Antibody recognition of a MerR family regulator

A glycine at the end of a helix, its backbone unshielded by any side chain, marked the binding site on a MerR family DNA-binding transcriptional regulator from Succinivibrionaceae. The binder was an antibody Fv. All structures and outcomes were computed rather than measured, with each swap judged from a modelled interface.

Target, possibly a single domain of the protein: MNKIISIGQAAKLLGVHVQTIRNWEKSGKLKPDSISPGGTRRYNLEHILQLSGKEIPVQSDNRYTVA

Starting Fv: VH: QVQLQESGPGLVKPSETLSLTCTVSGGSVSSGGSNWGWIRQPPGKGLEWIGSIVLLEFTFYNPSLKSRVTISVDTSKNQFSLKMNSMTAADTAVYYCARIGPKYIPETGYIVHFLFDYWGQGTLVTVSS VL: QSALTQPPSVSGAPGQRVAISCTGSSANIGAGYNVHWYQQLPRTAPKLLIYGNKYRPSGVPDRFSGSQSGTSASLVITGLQPEDEADYFCQSVGSDTPLLVFGTGTKVTVL

Co-folded model of the target and the binder:
Amino acid sequence: MNKIISIGQAAKLLGVHVQTIRNWEKSGKLKPDSISPGGTRRYNLEHILQLSGKEIPVQSDNRYTVA
Amino acid sequence: QVQLQESGPGLVKPSETLSLTCTVSGGSVSSGGSNWGWIRQPPGKGLEWIGSIVLLEFTFYNPSLKSRVTISVDTSKNQFSLKMNSMTAADTAVYYCARIGPKYIPETGYIVHFLFDYWGQGTLVTVSS
Amino acid sequence: QSALTQPPSVSGAPGQRVAISCTGSSANIGAGYNVHWYQQLPRTAPKLLIYGNKYRPSGVPDRFSGSQSGTSASLVITGLQPEDEADYFCQSVGSDTPLLVFGTGTKVTVL
């Protein structure tokens, strides 16, 4: 079943700041599955989980940690 | 530092429901990027992942156990729990709770996920008639 | 979900090198999913030993190293010591979802 999550939820799951997700969109590394007319980004949970199972780059000036 | 402790009965009769609780201390069960899981180990055997709860709400279970397992979180008590129905002798095992990373790699600045970075001490559950 | 395959046991004398394989498939390790390793000393809970294929948490000696190639991963212990006698498990994500899977486990015996 496809579950849709927000950019904030995707950031929490990946262990990064929301701005990192926005930067990945600009660079083409990760695109939202859809964008509402108001600009709300929506992500498929399964796609985000698949990315989470692999090494995830953090931007050189973004040294976020989850712990 | 985060510490986890399992609690619940050590003896369960066949066909009954196992109910275990993991109490989190030194941190919050609701902290952002941390996720929680249950693992078991039959005596003298290997580790088997039972299931996980992600973002406090999305549950994922081992397909071999999925029909019998429920994982839940109680943020007010700083706990998460395991229920497993229809217990049999084959379910006798040490049951562990654990925190599921993400984890930062200082050497590269990258993050990796789906690892168990803190474990409870384990609790033996025996299923006996 | 199929377990990742490990040899049941390996052994070595103190000071020697031992290696533990962890064999998966093109759908898991071969697709780029990270492998993590755990050490379980007798009658204790498992402890994270190697994460992200090759990185050591603080406090793990550098005689422990990990690597990944193709559909398999390997844990190497150099300078084997008596306290390394334990069970070792690899772990990864299953074939295409957040399903988590452990290896079958390897007992290391120090002769």

The prefixes H: and L: denote the antibody's heavy and light chains, each numbered sequentially, and target residues have no prefix. At the outset, CDR-H2 covered a hydrophobic patch including Ile5, Leu13 and Leu45. CDR-H3 ran alongside the loop from Glu55 to Val58, and CDR-L1 met the glycine, Gly53, and its neighbour Lys54. Each design was built on and compared with the template, the best sequence so far, initially the starting Fv.

Design 1. With the template as the baseline, H:Y104R/H:Y110G/L:Y33E kept predicted affinity about level. H:Arg104 found no steady partner, and H:Gly110 gave up most of the tyrosine's packing on Glu55, Ile56 and Pro57. L:Glu33 left Gln50 but kept Gly53 and formed a salt bridge with Lys54, while L:Ala31 lost its backbone hydrogen bond to that lysine. Gains and losses may have cancelled.

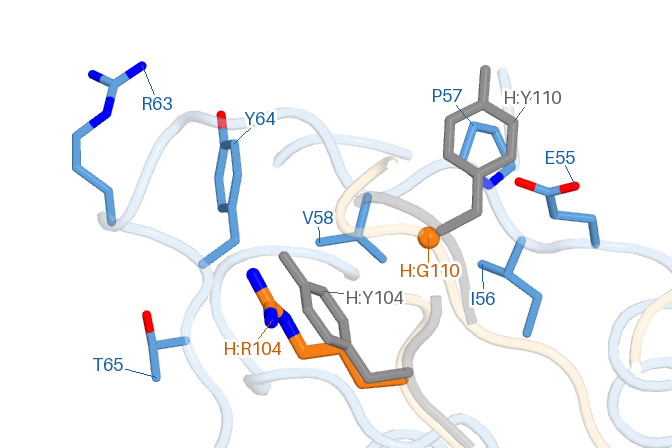
H:Y110G and H:Y104R near Glu55, Ile56, Pro57 and Arg63, with old side chains in gray, new ones in orange and target residues in blue. These views use one predicted model apiece and draw its polar contacts as dashes; the text counts only contacts that most of the models share.

Design 2. Where L:N34Q was made, modelled affinity was roughly preserved. The longer amide lost the asparagine's side-chain hydrogen bond to the Gly53 backbone and its packing on Lys54, and H:Val112 left Glu55. The backbone-to-backbone bond with Gly53 survived, which may explain the tolerance.

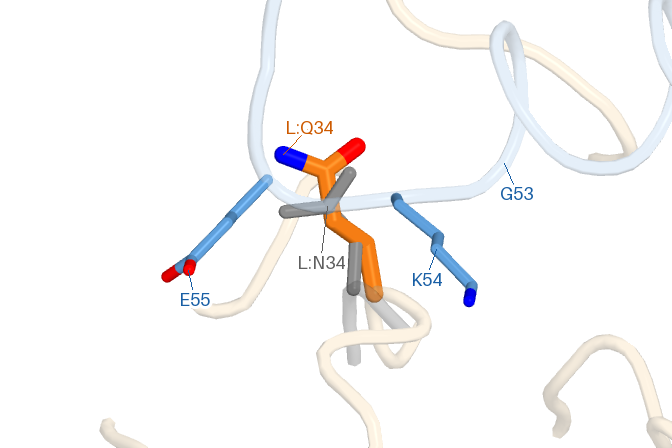
L:N34Q beside Gly53, Lys54 and Glu55.

Design 3. The binder bearing H:I111L/H:F114N/L:P98F was predicted to perform much like the template. H:Leu111 reproduced the isoleucine's packing on Gly15 and Val58 and its backbone bond with Ile56. H:Asn114 traded aromatic packing on Leu49, Ser52 and Gly53 for hydrogen bonds to Ser52. L:Phe98 added Glu46 to the proline's contact with Leu49, while H:His113 lost its bond to the Leu13 backbone.

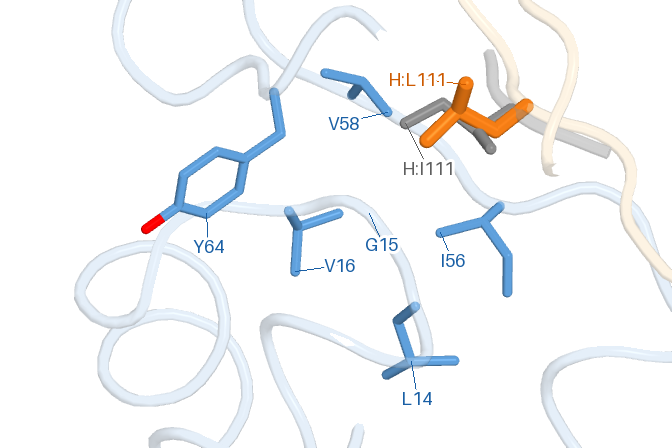
H:I111L among Gly15, Ile56 and Val58.

Design 4. H:L55R weakened predicted affinity. The leucine had packed on Lys12 and Leu13, and with arginine the complex could not be modelled with confidence. A positive charge was plausibly unwelcome between a lysine and a hydrophobic side chain.

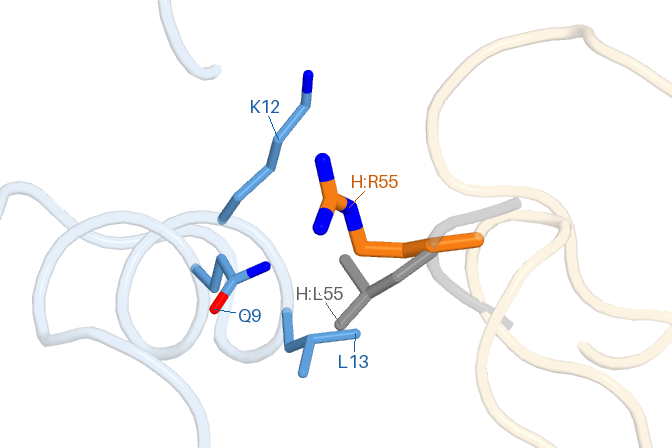
H:L55R near Gln9, Lys12 and Leu13.

Design 5. Once H:Y110F was in the sequence, expected affinity was essentially unchanged. Phenylalanine packed on Glu55, Ile56 and Pro57 as tyrosine had, suggesting that the phenolic hydroxyl contributed little.

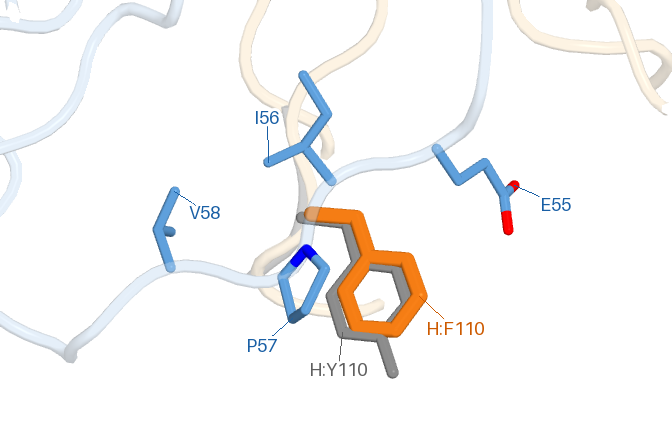
H:Y110F against Glu55, Ile56 and Pro57.

Design 6. Here H:V54N was examined, and modelled binding was diminished. Asparagine packed on Leu13, which valine had only grazed, and H:Leu56 gained Gln9 and Leu13. However, H:His113 lost its bond to the Leu13 backbone. That bond had also gone in design 3 without net harm, so placing a polar amide against a leucine may have been the greater cost.

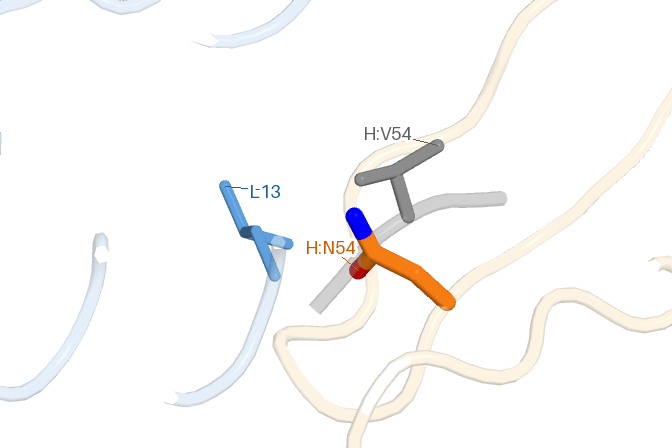
H:V54N next to Leu13.

Design 7. Relative to the template, L:D96N held computed affinity near baseline. The aspartate had only brushed Glu46, and asparagine made no lasting contact. The charge at this peripheral position apparently mattered little.

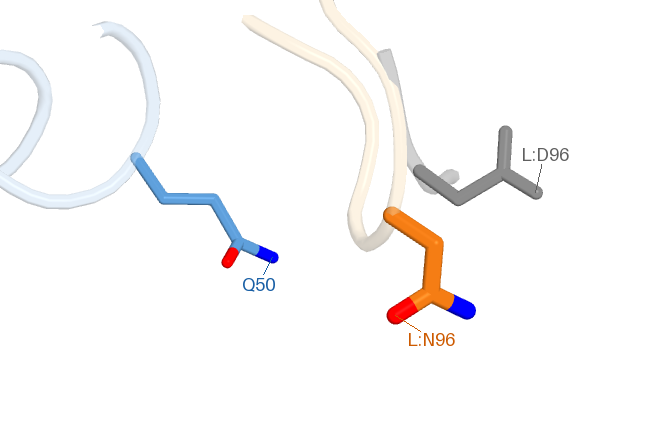
L:D96N with Gln50 nearby.

Design 8. Where H:Y104I/H:I105L/H:Y110N was introduced, predicted affinity was about maintained. Positions H:104 and H:105 stayed marginal to the interface. H:Asn110 retained the tyrosine's packing partners and added hydrogen bonds to Glu55 and the Val58 backbone. Packing also appeared elsewhere, including H:Ile111 on Ile56, so the contacts did not explain the absence of a gain.

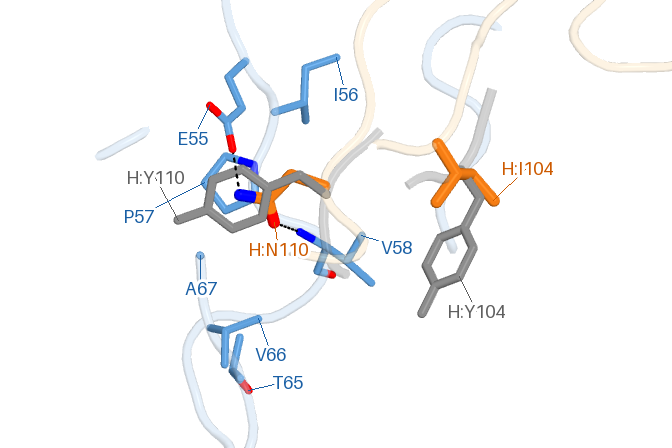
H:Y110N and H:Y104I near Glu55, Pro57, Val58 and Val66.

Design 9. The binder bearing H:G109M roughly matched the template in the prediction. Glycine had scarcely reached Val58, whereas methionine formed a backbone-to-backbone hydrogen bond with it. The new side chain found no packing partner of its own.

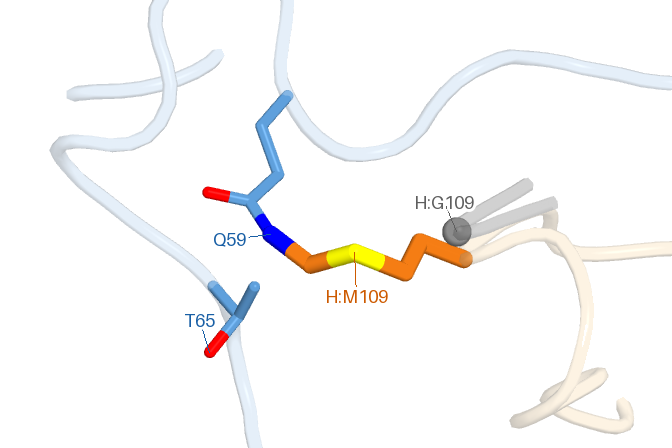
H:G109M near Gln59 and Thr65.

Design 10. H:G109W left modelled affinity much as it was. Tryptophan made the same backbone bond with Val58 and also rested on Gln59. Tolerance of glycine, methionine and tryptophan alike suggested a roomy position where bulk earned little.

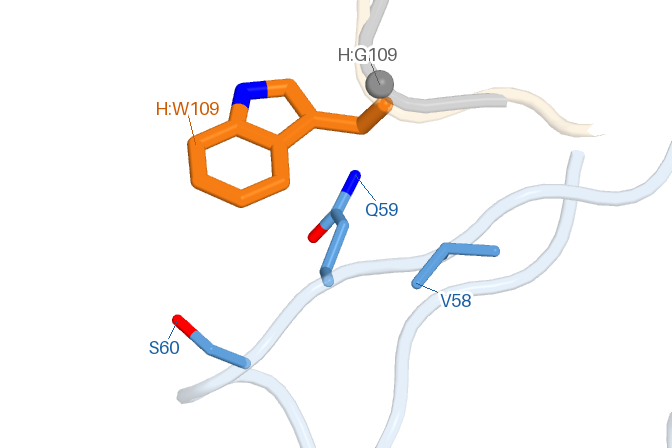
H:G109W beside Val58, Gln59 and Ser60.

Design 11. With L:Y33S in the sequence, expected affinity was lower. The tyrosine had covered Gln50, Gly53 and Lys54, but serine only skimmed Gly53, and L:Pro98 came away from Leu49. Given the tolerance of glutamate in design 1, albeit among other swaps, the position seemed to need a side chain long enough to engage Lys54.

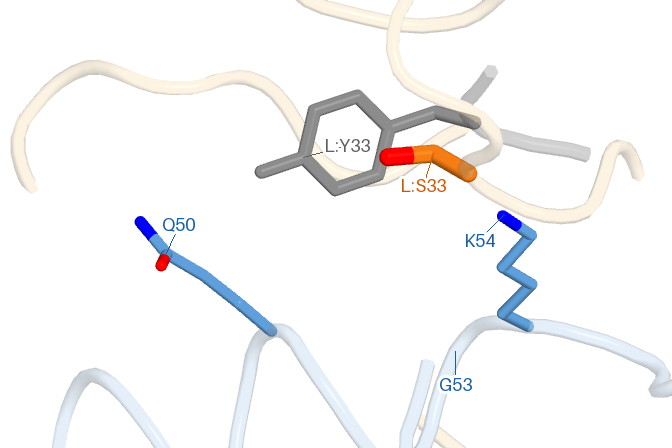
L:Y33S facing Gln50, Gly53 and Lys54.

Design 12. H:Y110S was examined next, and predicted binding was enhanced. Serine relinquished Ile56 and Pro57 but still packed on Glu55 and now hydrogen-bonded to it. A short hydroxyl side chain may have suited this carboxylate better than a ring did. The bond alone was no guarantee, since asparagine had also bonded to Glu55 in design 8. This design became the template.

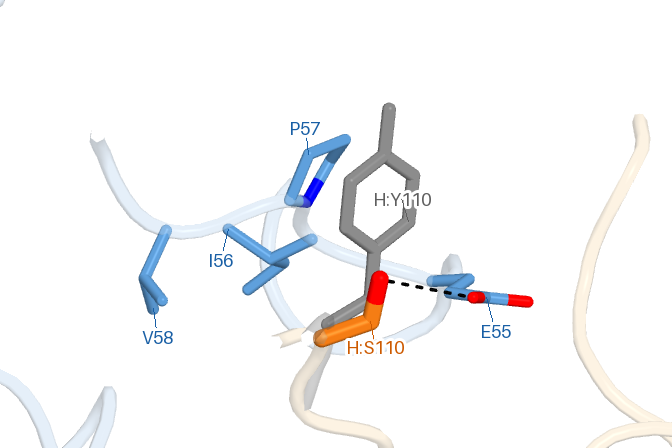
H:Y110S beside Glu55, Ile56 and Pro57.

Design 13. Against the new template, L:T97V kept computed affinity about level. Threonine had lightly touched Glu46, whereas valine packed on Leu49 and Gln50. H:Phe60 lost Leu45, perhaps offsetting the gain, and the swap was not retained.

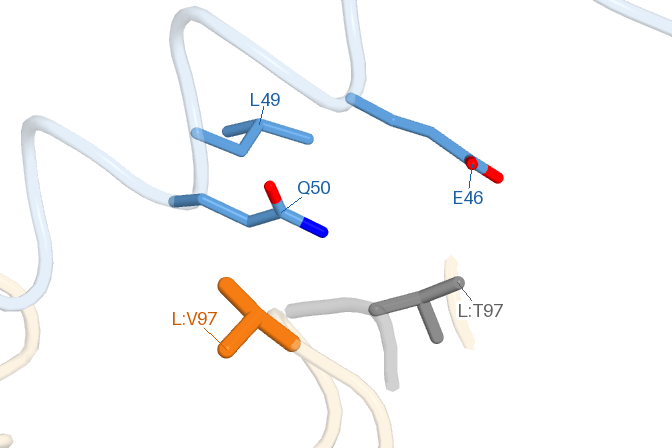
L:T97V near Glu46, Leu49 and Gln50.

Design 14. Where H:P102Y was made, predicted affinity climbed. In the template, proline had only glanced off Leu14 and Gly15, but tyrosine packed on Gly15, whose exposed backbone offered a plausible seat for a flat ring. The backbones of H:Ser30 and H:Gly32 gained hydrogen bonds to Lys12, and H:Ile111 shifted from Val58 to Ile56, so a wider resettling may have contributed. The swap joined H:Y110S in the template.

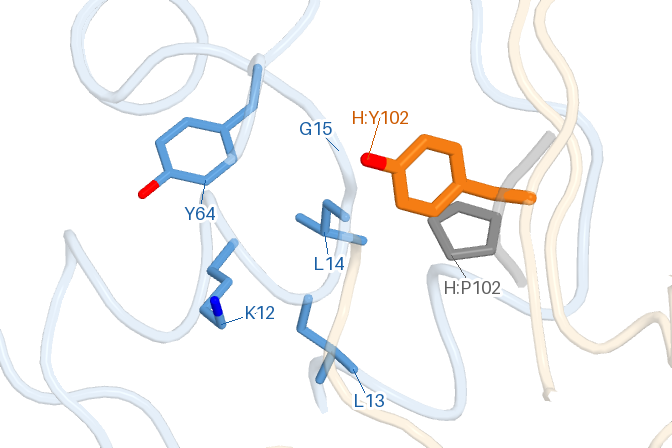
H:P102Y near Lys12, Leu14 and Gly15.

Design 15. The binder bearing H:F114N/L:D96S/L:T97V was predicted to outperform the template. H:Asn114 exchanged packing on Leu49 and Ser52 for hydrogen bonds to the side chain and backbone of Ser52. L:Ser96 had no stable contact, and L:Val97 packed on Leu49 and Gln50, as threonine by then did. H:Ile111 lost its packing on Ile56, and H:His113 its bond to the Ser52 backbone. No swap could be credited singly, as H:F114N and L:T97V had each appeared in earlier designs without a gain and L:D96S was never isolated. All three entered the template.

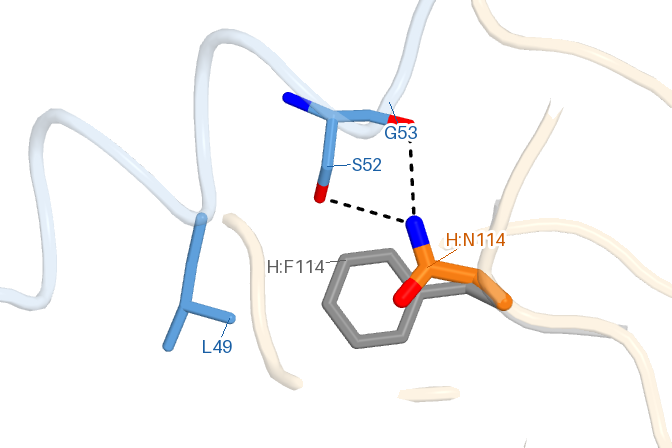
H:F114N beside Leu49, Ser52 and Gly53.

Design 16. L:G32D left expected affinity about where it stood. Like glycine, aspartate remained on the fringe of Gly53 and Lys54, and it formed no salt bridge with the lysine.

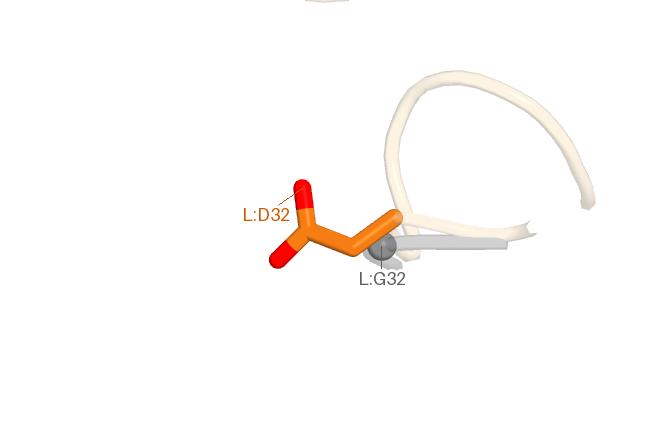
L:G32D, with no target residue close enough to be drawn.

Design 17. Once H:F58Q/H:S110D/L:A31V was in the sequence, predicted affinity was far lower. No reliable binding geometry emerged. In the template, H:Phe58 had packed on Lys3, Ile5 and Leu45, H:Ser110 had bonded to Glu55, and the L:Ala31 backbone to Lys54. Loss of the aromatic ring and repulsion between aspartate and Glu55 were both plausible causes, but the three swaps were not separated.

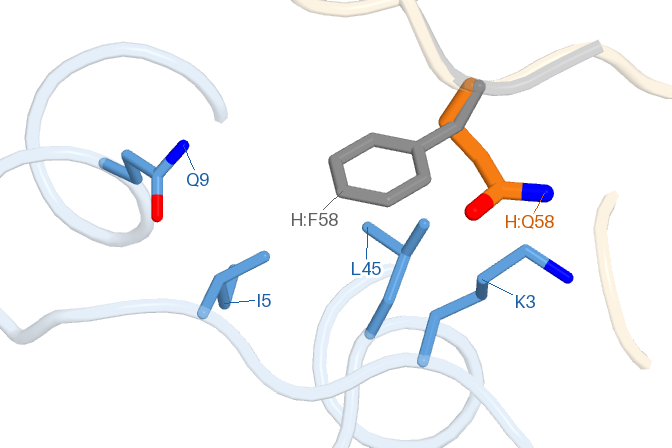
H:F58Q laid onto the earlier design's pose, near Lys3, Ile5 and Leu45.

Design 18. Here H:H113F was examined, and modelled binding was reduced. Phenylalanine kept the histidine's packing on Leu14, Ser52 and Ile56 but could not supply its hydrogen bond to the Leu14 backbone. L:Asn34 also lost a bond to the Glu55 backbone. The pocket seemed to call for a ring with a polar edge.

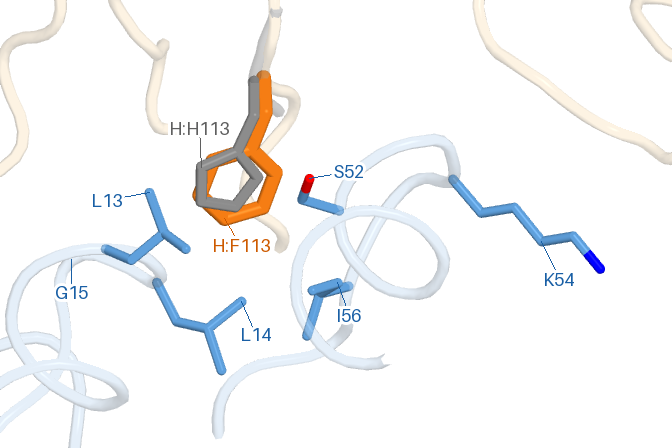
H:H113F among Leu14, Ser52 and Ile56.

Design 15 was the best overall, carrying H:P102Y/H:Y110S/H:F114N/L:D96S/L:T97V. Its interface was modelled with confidence, and it was predicted to bind far better than the starting Fv.

Final Fv: VH: QVQLQESGPGLVKPSETLSLTCTVSGGSVSSGGSNWGWIRQPPGKGLEWIGSIVLLEFTFYNPSLKSRVTISVDTSKNQFSLKMNSMTAADTAVYYCARIGYKYIPETGSIVHNLFDYWGQGTLVTVSS VL: QSALTQPPSVSGAPGQRVAISCTGSSANIGAGYNVHWYQQLPRTAPKLLIYGNKYRPSGVPDRFSGSQSGTSASLVITGLQPEDEADYFCQSVGSSVPLLVFGTGTKVTVL

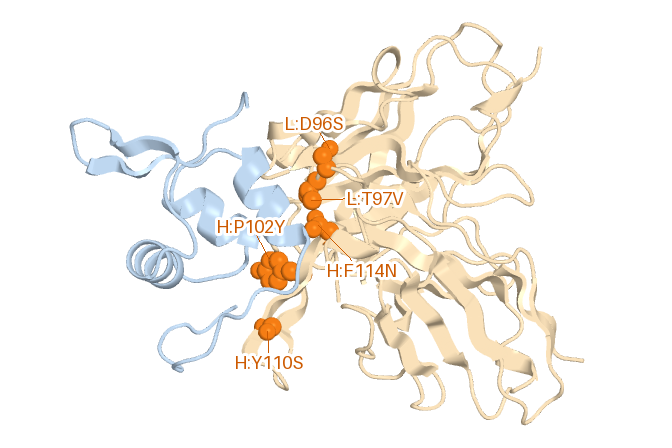
The final complex, with the target in pale blue, the binder in pale orange and the side chains that differ from the start as orange spheres.

For this target, the predictions favored a hydrophobic CDR-H2, with H:Val54 and H:Leu55 against Leu13, and H:Phe58 and H:Phe60 over the surface formed by Ile5, Leu45 and Leu49. In CDR-H3 they favored tyrosine at H:102 over Gly15, a small hydroxyl at H:110 for Glu55, and histidine at H:113 to combine packing with a backbone hydrogen bond. Asparagine at H:114 complemented Ser52, though it was supported only in combination. The light chain needed a side chain at L:33 that reached Lys54, and backbone bonds from L:34 to Gly53 and from H:111 to Ile56 completed the interface. Positions H:109, L:32 and L:96 tolerated the swaps tried.

The predictions argued against arginine at H:55, a polar amide at H:54, a short side chain at L:33 and a purely nonpolar ring at H:113. Less certainly, they also discouraged removing the ring at H:58 or setting an acid opposite Glu55.